# Mutating a minibinder against a TIGR04076 family protein

The target is a TIGR04076 family protein: MDSQRLDLNLDLNQIKDHNGYKEMWKKLGRVEIRMVEKYEECKHCLGDSFIYENPYKKPEGVCTALLHVLDLYIWRVTLGFPSWNGKGRRIFKLHCPDPKGTVWEMKKIED

The starting binder is: SLSSEEVRRIVDDLVEEQKDALARGDEFGVFRAIRELLKLYQRLQRQGNEEGADAFEDAIAAQ

Computed backbone of the complex, before any changes:
């Protein structure tokens, strides 16, 4: 239950371009996104799961609007920052942009 | 050392920069904002600024 500070074992001064950011993400890992709630018709189904490997290799077949929202928040999940209330590591829940929409759970893949 | 209030303000500003860059398709701007956020967090940790690090994490979670 205890909060633990994220250890960013990265040389951030070397991260100056796309290659540097790609190398950064390789060290951070991947995120699973999974639909946990569905309130409207959508090409995706409840329980569907995709892997977001990095900003340069996004999952194929995922709704473009959802990917856009994922791009806003995915970095927090990959780095292990708290999701809702400050302390601790939590699974992020993200609503797609549609008003009724769908809810997706983002979870860092442990390696 | 940075106060909790200063940390929250900087985080909010950088997250807004990241959102703005993403909205205009400025991929480098997105990554630059994230890099600066991570640099701030590392600075807070290296300095032992626990209140600042808490404020950072709270501000990130509030986004």

All structures here, and all verdicts on whether binding rises, falls or holds, are computed rather than measured.

## Q18W/L22Y/R35L/I60Y

Q: Does Q18W/L22Y/R35L/I60Y make a worse binder than the starting sequence?

A: Yes, it is predicted to bind worse. Three positions facing the target's D71–R76 stretch become large aromatics, while R35L removes the side chain that hydrogen-bonds to the target's I15 backbone. Crowding is plausible, but the candidate cannot be placed reliably. The start remains the parent sequence.

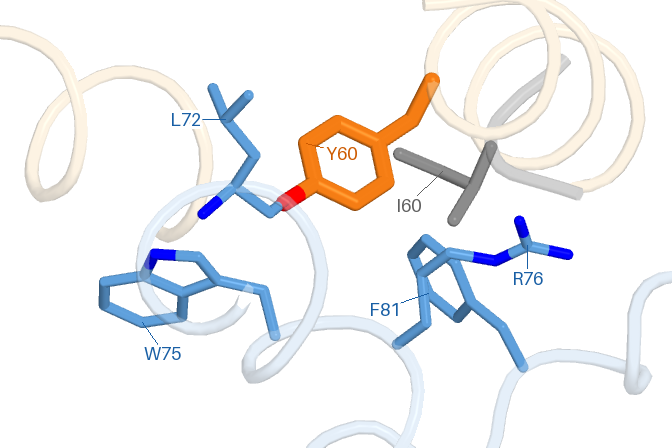
I60Y beside target L72, W75, R76 and F81, with the old side chain gray, the new one orange and target residues blue. Each close-up shows one of several predicted models, with close polar atoms joined by dashes; the text counts only contacts that most of the models share.

## Q18F/A53D

Q: Up, down or flat: binding after Q18F/A53D?

A: Down, by prediction. In the parent sequence, Q18 grazes target D71, L72 and W75, and A53 rests against target R5. Aspartate might seem a natural partner for that arginine, but no dependable complex emerges to show what either mutation does.

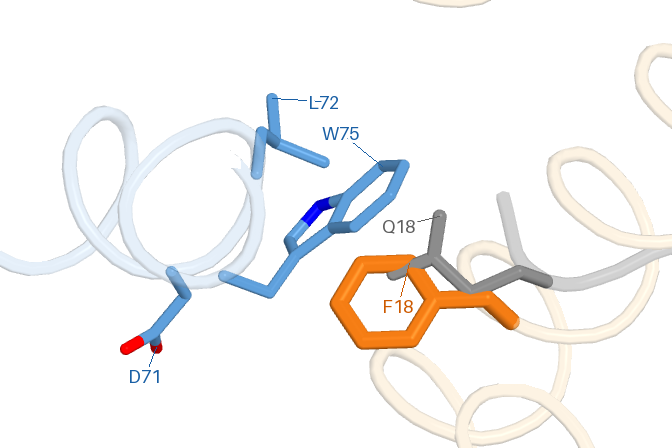
Q18F near target D71, L72 and W75.

## Q18W/K19H/E27L/E57W

Q: What's the call on Q18W/K19H/E27L/E57W: keep, cut or indifferent?

A: Cut; predicted binding worsens. E57W removes the charge behind a salt bridge to target R5, and the other mutations alter residues that meet target L72 and H18. With the new arrangement uncertain, none can be singled out.

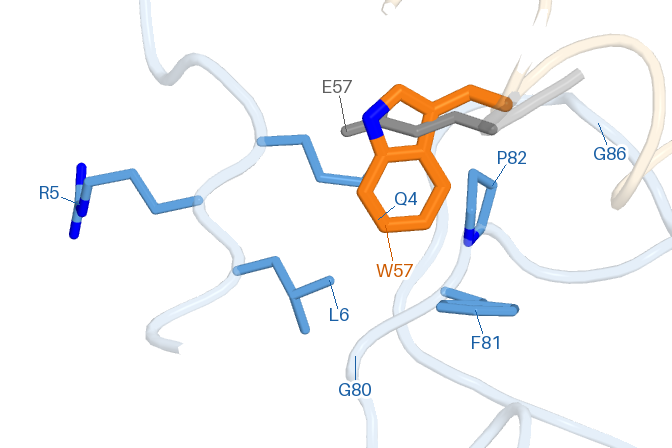
E57W near target R5, F81 and P82.

## L22F/E27F/K39L/I60E

Q: Is binding weaker after L22F/E27F/K39L/I60E?

A: Yes, it is expected to weaken. K39L gives up a hydrogen bond to target N13, and I60E puts a charge where isoleucine lay against target W75, R76 and F81. Burying that charge could be costly, though this candidate has no trustworthy pose.

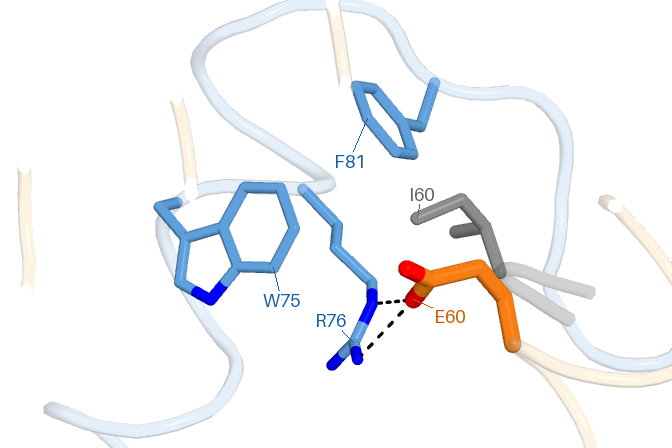
I60E beside target W75, R76 and F81.

## R32E/Q45M

Q: Does R32E/Q45M send binding up, down or nowhere?

A: Nowhere much, as computed, so the parent sequence stays. Binder position 32 only brushes target Y21 with either charge. Q45M trades a hydrogen bond to the target's L6 backbone for packing against its R5, perhaps an even exchange.

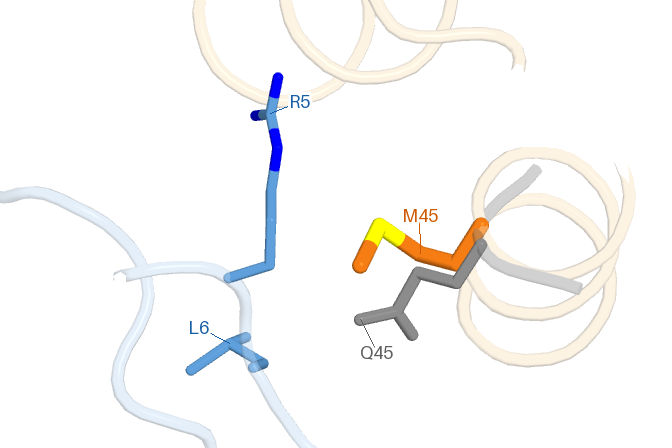
Q45M beside target R5 and L6.

## E27R/Q63V

Q: Keep, cut or indifferent: E27R/Q63V?

A: Indifferent; modelled binding is flat, and neither mutation is retained. Binder residue 27 leaves target H18 to form a salt bridge with D71 and a hydrogen bond to the P55 backbone. Repulsion from nearby target K58 may offset those gains. Binder position 63 stays peripheral.

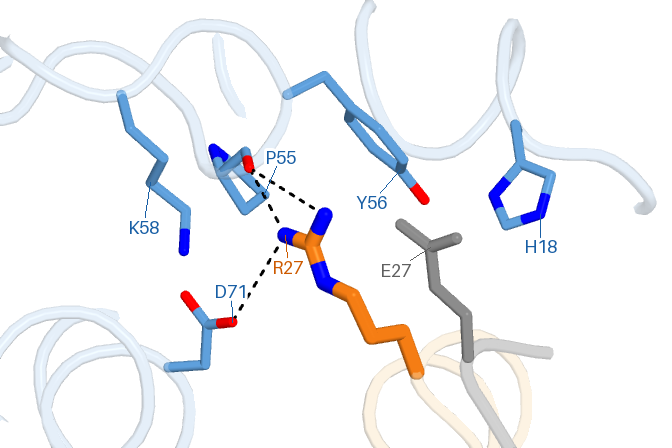
E27R among target H18, P55, K58 and D71.

## Q18F/E57D

Q: Does Q18F/E57D bind worse than the parent sequence?

A: Yes, according to the prediction. E57D keeps its charge but may be too short to reach target R5, while Q18F adds bulk near target W75. Both explanations are guesses without a credible bound structure.

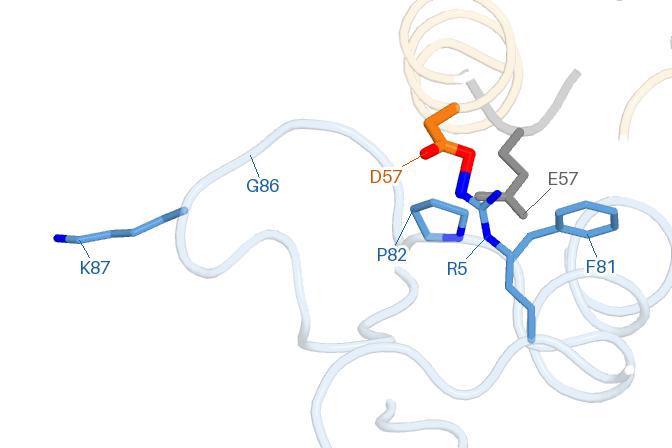
E57D near target R5, F81 and P82.

## F31H/R32D/K39I/Q63H

Q: Up, down or flat after F31H/R32D/K39I/Q63H?

A: Up, by prediction, and this candidate becomes the parent sequence. Binder H31 preserves the phenylalanine's packing against target Y21, P55 and Y56, and adds hydrogen bonds to W25 and Y56. Binder D32 gains one to target Y21. These aromatics have polar groups, which probably favor polar partners. Meanwhile, K39I swaps its hydrogen bond to target N13 for packing, and Q63H makes little contact.

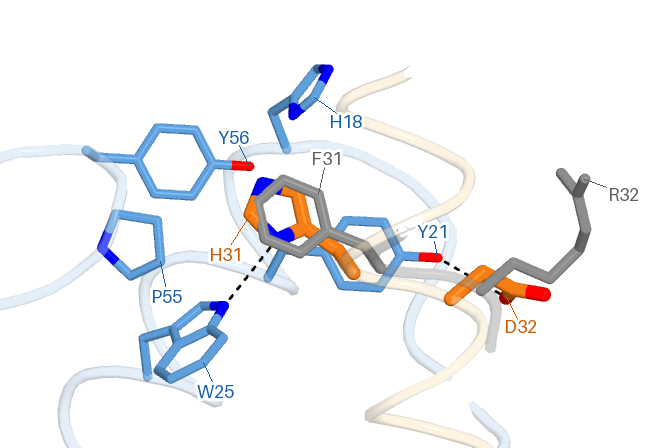
F31H/R32D among target Y21, W25, P55 and Y56.

## K19V/H31F/D32F/D54I

Q: Is K19V/H31F/D32F/D54I one to keep, cut or shrug at?

A: Cut; computed binding falls. The phenylalanines cannot supply the hydrogen bonds to target Y21, W25 and Y56. D54I also loses a salt bridge to target R5, and K19V largely withdraws from target L72. Extra hydrophobicity appears a poor substitute.

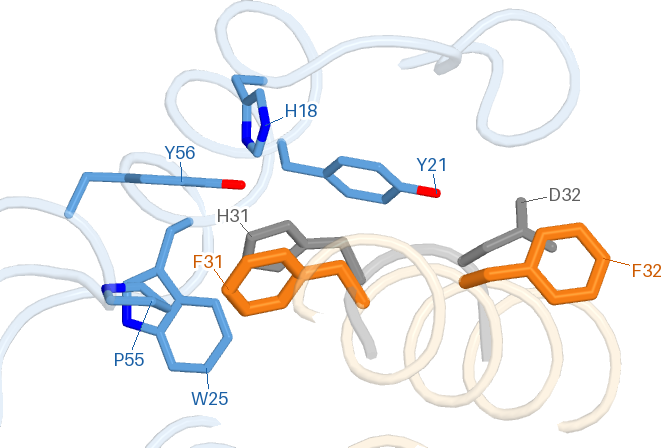
H31F/D32F among target Y21, W25, P55 and Y56.

## Q18H/F28L/V30S

Q: Is the binder worse after Q18H/F28L/V30S?

A: No, it is predicted to bind better and becomes the parent sequence. F28L extends its contact from target Y21 to D17 and H18 as well. Q18H loses a hydrogen bond to target W75 but nestles against both W75 and L72. Broader packing may explain the gain, though V30S, with no lasting target contact, could act indirectly.

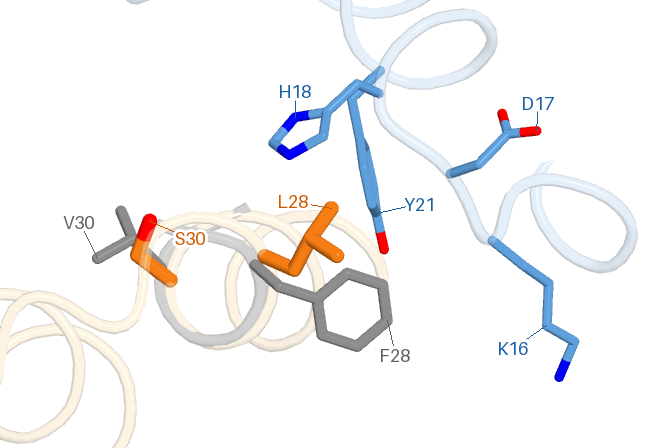
F28L/V30S with target D17, H18 and Y21.

## L22D/H31V

Q: Does binding rise, fall or hold with L22D/H31V?

A: It falls sharply in the prediction. Binder D22 gains a hydrogen bond to target H68, but gives up leucine's packing and sits near the like-charged target D71. Binder V31 loses the histidine's bonds to target W25 and Y56. Either mutation could contribute.

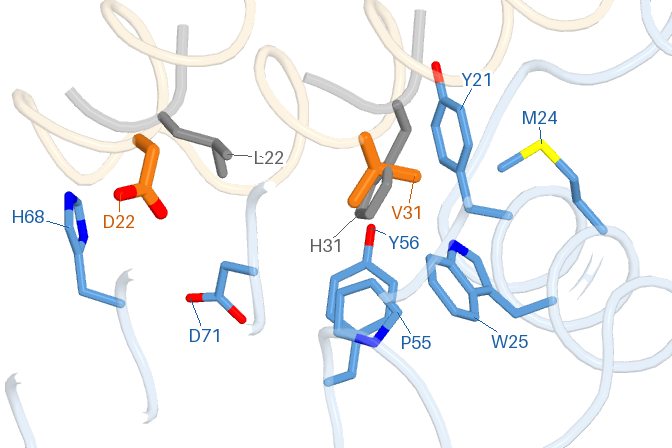
L22D/H31V with target W25, Y56, H68 and D71.

## I34V/I60A

Q: What's the verdict on I34V/I60A: keep, cut or indifferent?

A: Keep; predicted binding improves greatly, giving a new parent sequence. Binder V34 still meets target W25 and W75 and adds M24. Binder A60 retains the contacts with target W75, R76 and F81. The binder's V15 and F56 now reach target W75 too, suggesting that smaller side chains let the helices settle closer. The two mutations' shares cannot be separated.

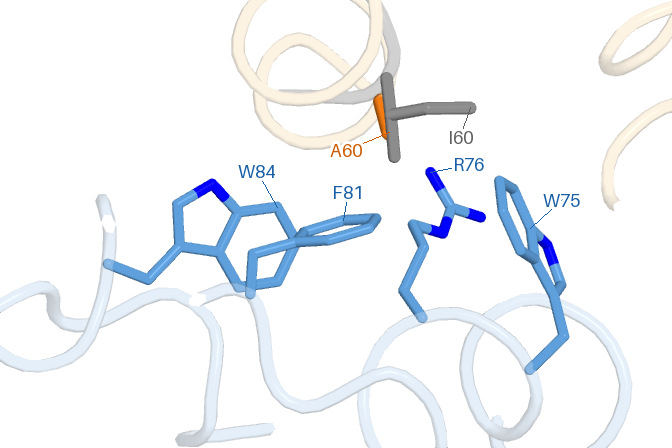
I60A beside target W75, R76, F81 and W84.

## K19I/R35A

Q: Does K19I/R35A weaken binding?

A: Yes, modelled binding is weaker. K19I preserves contact with target L72. Binder R35, however, hydrogen-bonds to the target's L12 backbone and lies along its I15, Y21 and M24. Alanine hardly reaches that surface, making it the likelier cause.

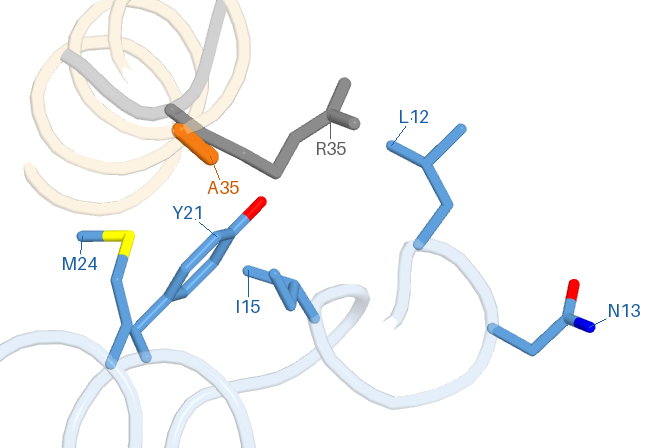
R35A near target L12, I15, Y21 and M24.

## L38M/E57I/A61V

Q: Up, down or flat: binding with L38M/E57I/A61V?

A: Down, as computed. Binder M38 stays among hydrophobic residues, exchanging target L79 for L6 and L8. E57I forfeits a salt bridge to target R5 and a hydrogen bond to S83, while A61V loosens contact with target W84. Binder E50 also releases R5, so lost polar contacts may matter most.

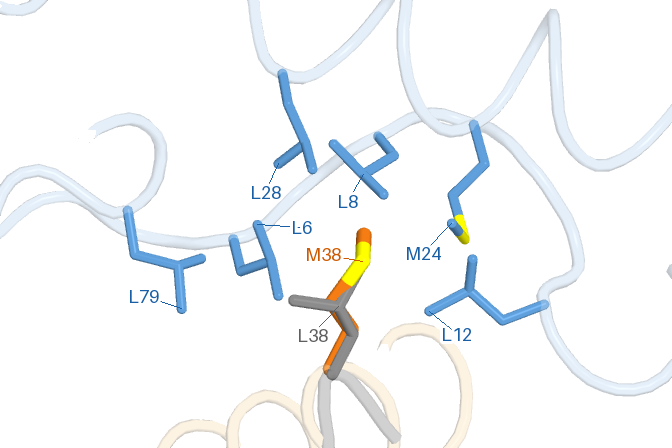
L38M among target L6, L8, L12, M24, L28 and L79.

## L28F/L38A/E50H

Q: Keep, cut or indifferent on L28F/L38A/E50H?

A: Cut; binding is expected to worsen. L38A probably leaves a gap where leucine met target L12, M24, L28 and L79, and E50H drops a salt bridge to target R5. The binder's L28F keeps the same partners.

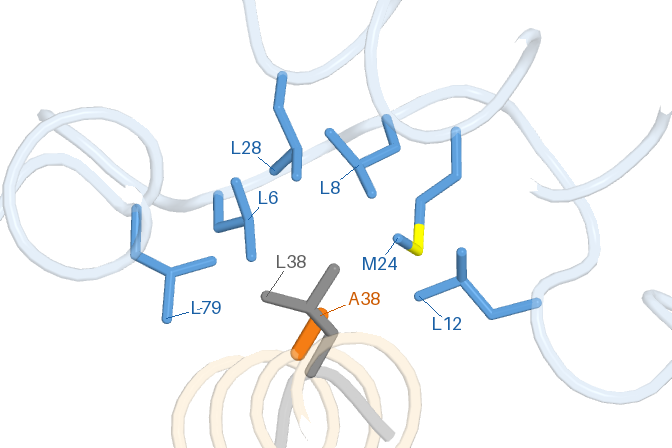
L38A among target L12, M24, L28 and L79.

## S4D/A53L

Q: Is S4D/A53L a worse binder than the parent sequence?

A: No, predicted binding is about the same, and the parent sequence stands. Binder position 4 has no consistent target contact either way. A53L loses its contact with target R5, which suggests that contact is dispensable.

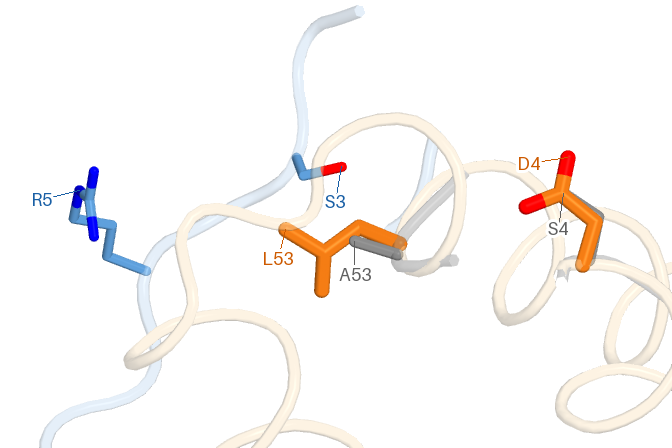
S4D/A53L with target S3 and R5.

## L28I/R35Q/D54Y

Q: Where does binding go after L28I/R35Q/D54Y: up, down or flat?

A: Far down, by prediction. R35Q shortens a side chain spanning target L12, I15, Y21 and M24, D54Y removes an acid paired with target R5, and L28I reshapes a residue touching target H18 and Y21. The candidate has no convincing placement, so the cause remains uncertain.

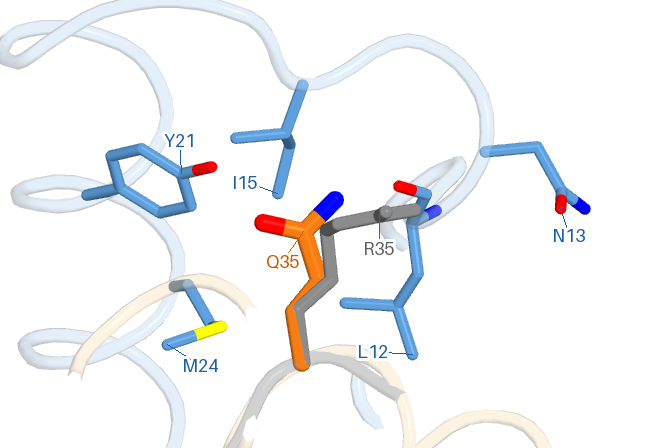
R35Q, overlaid on the parent sequence's pose, near target L12, I15, Y21 and M24.

## What this target wants

The best design carries Q18H/F28L/V30S/F31H/R32D/I34V/K39I/I60A/Q63H. Its interface is confidently modelled, and it is predicted to bind far better than the start.

Its sequence is: SLSSEEVRRIVDDLVEEHKDALARGDELGSHDAVRELLILYQRLQRQGNEEGADAFEDAAAAH

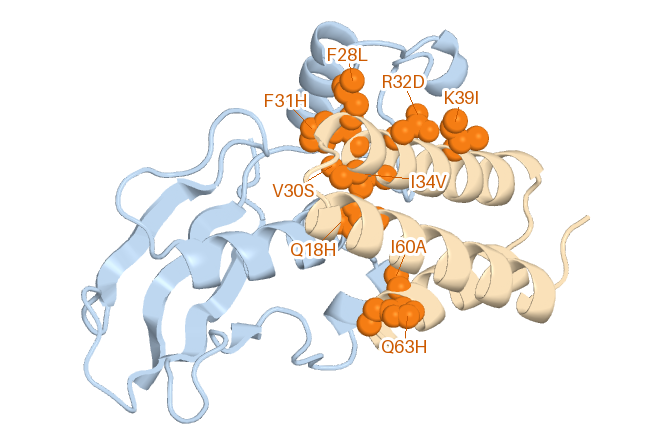
The final complex, with the target pale blue, the binder pale orange and side chains that differ from the start as orange spheres.

Because the mutations come in groups, preferences at single positions are inferences. On the binder's second helix, the predictions favor hydrogen-bonding H31 and D32 against target Y21, W25 and Y56, a long arginine at 35, and leucines at 28 and 38. Around target W75, they favor compact hydrophobic side chains, the binder's V34 and A60. On the third helix, they favor acidic E50, D54 and E57 surrounding target R5.

The predictions disfavor candidates that replace those acids, shorten R35 or L38, or remove H31's hydrogen bonds. They also disfavor those with phenylalanine or tryptophan at binder position 18, or with an aromatic or acidic residue at 22 or 60.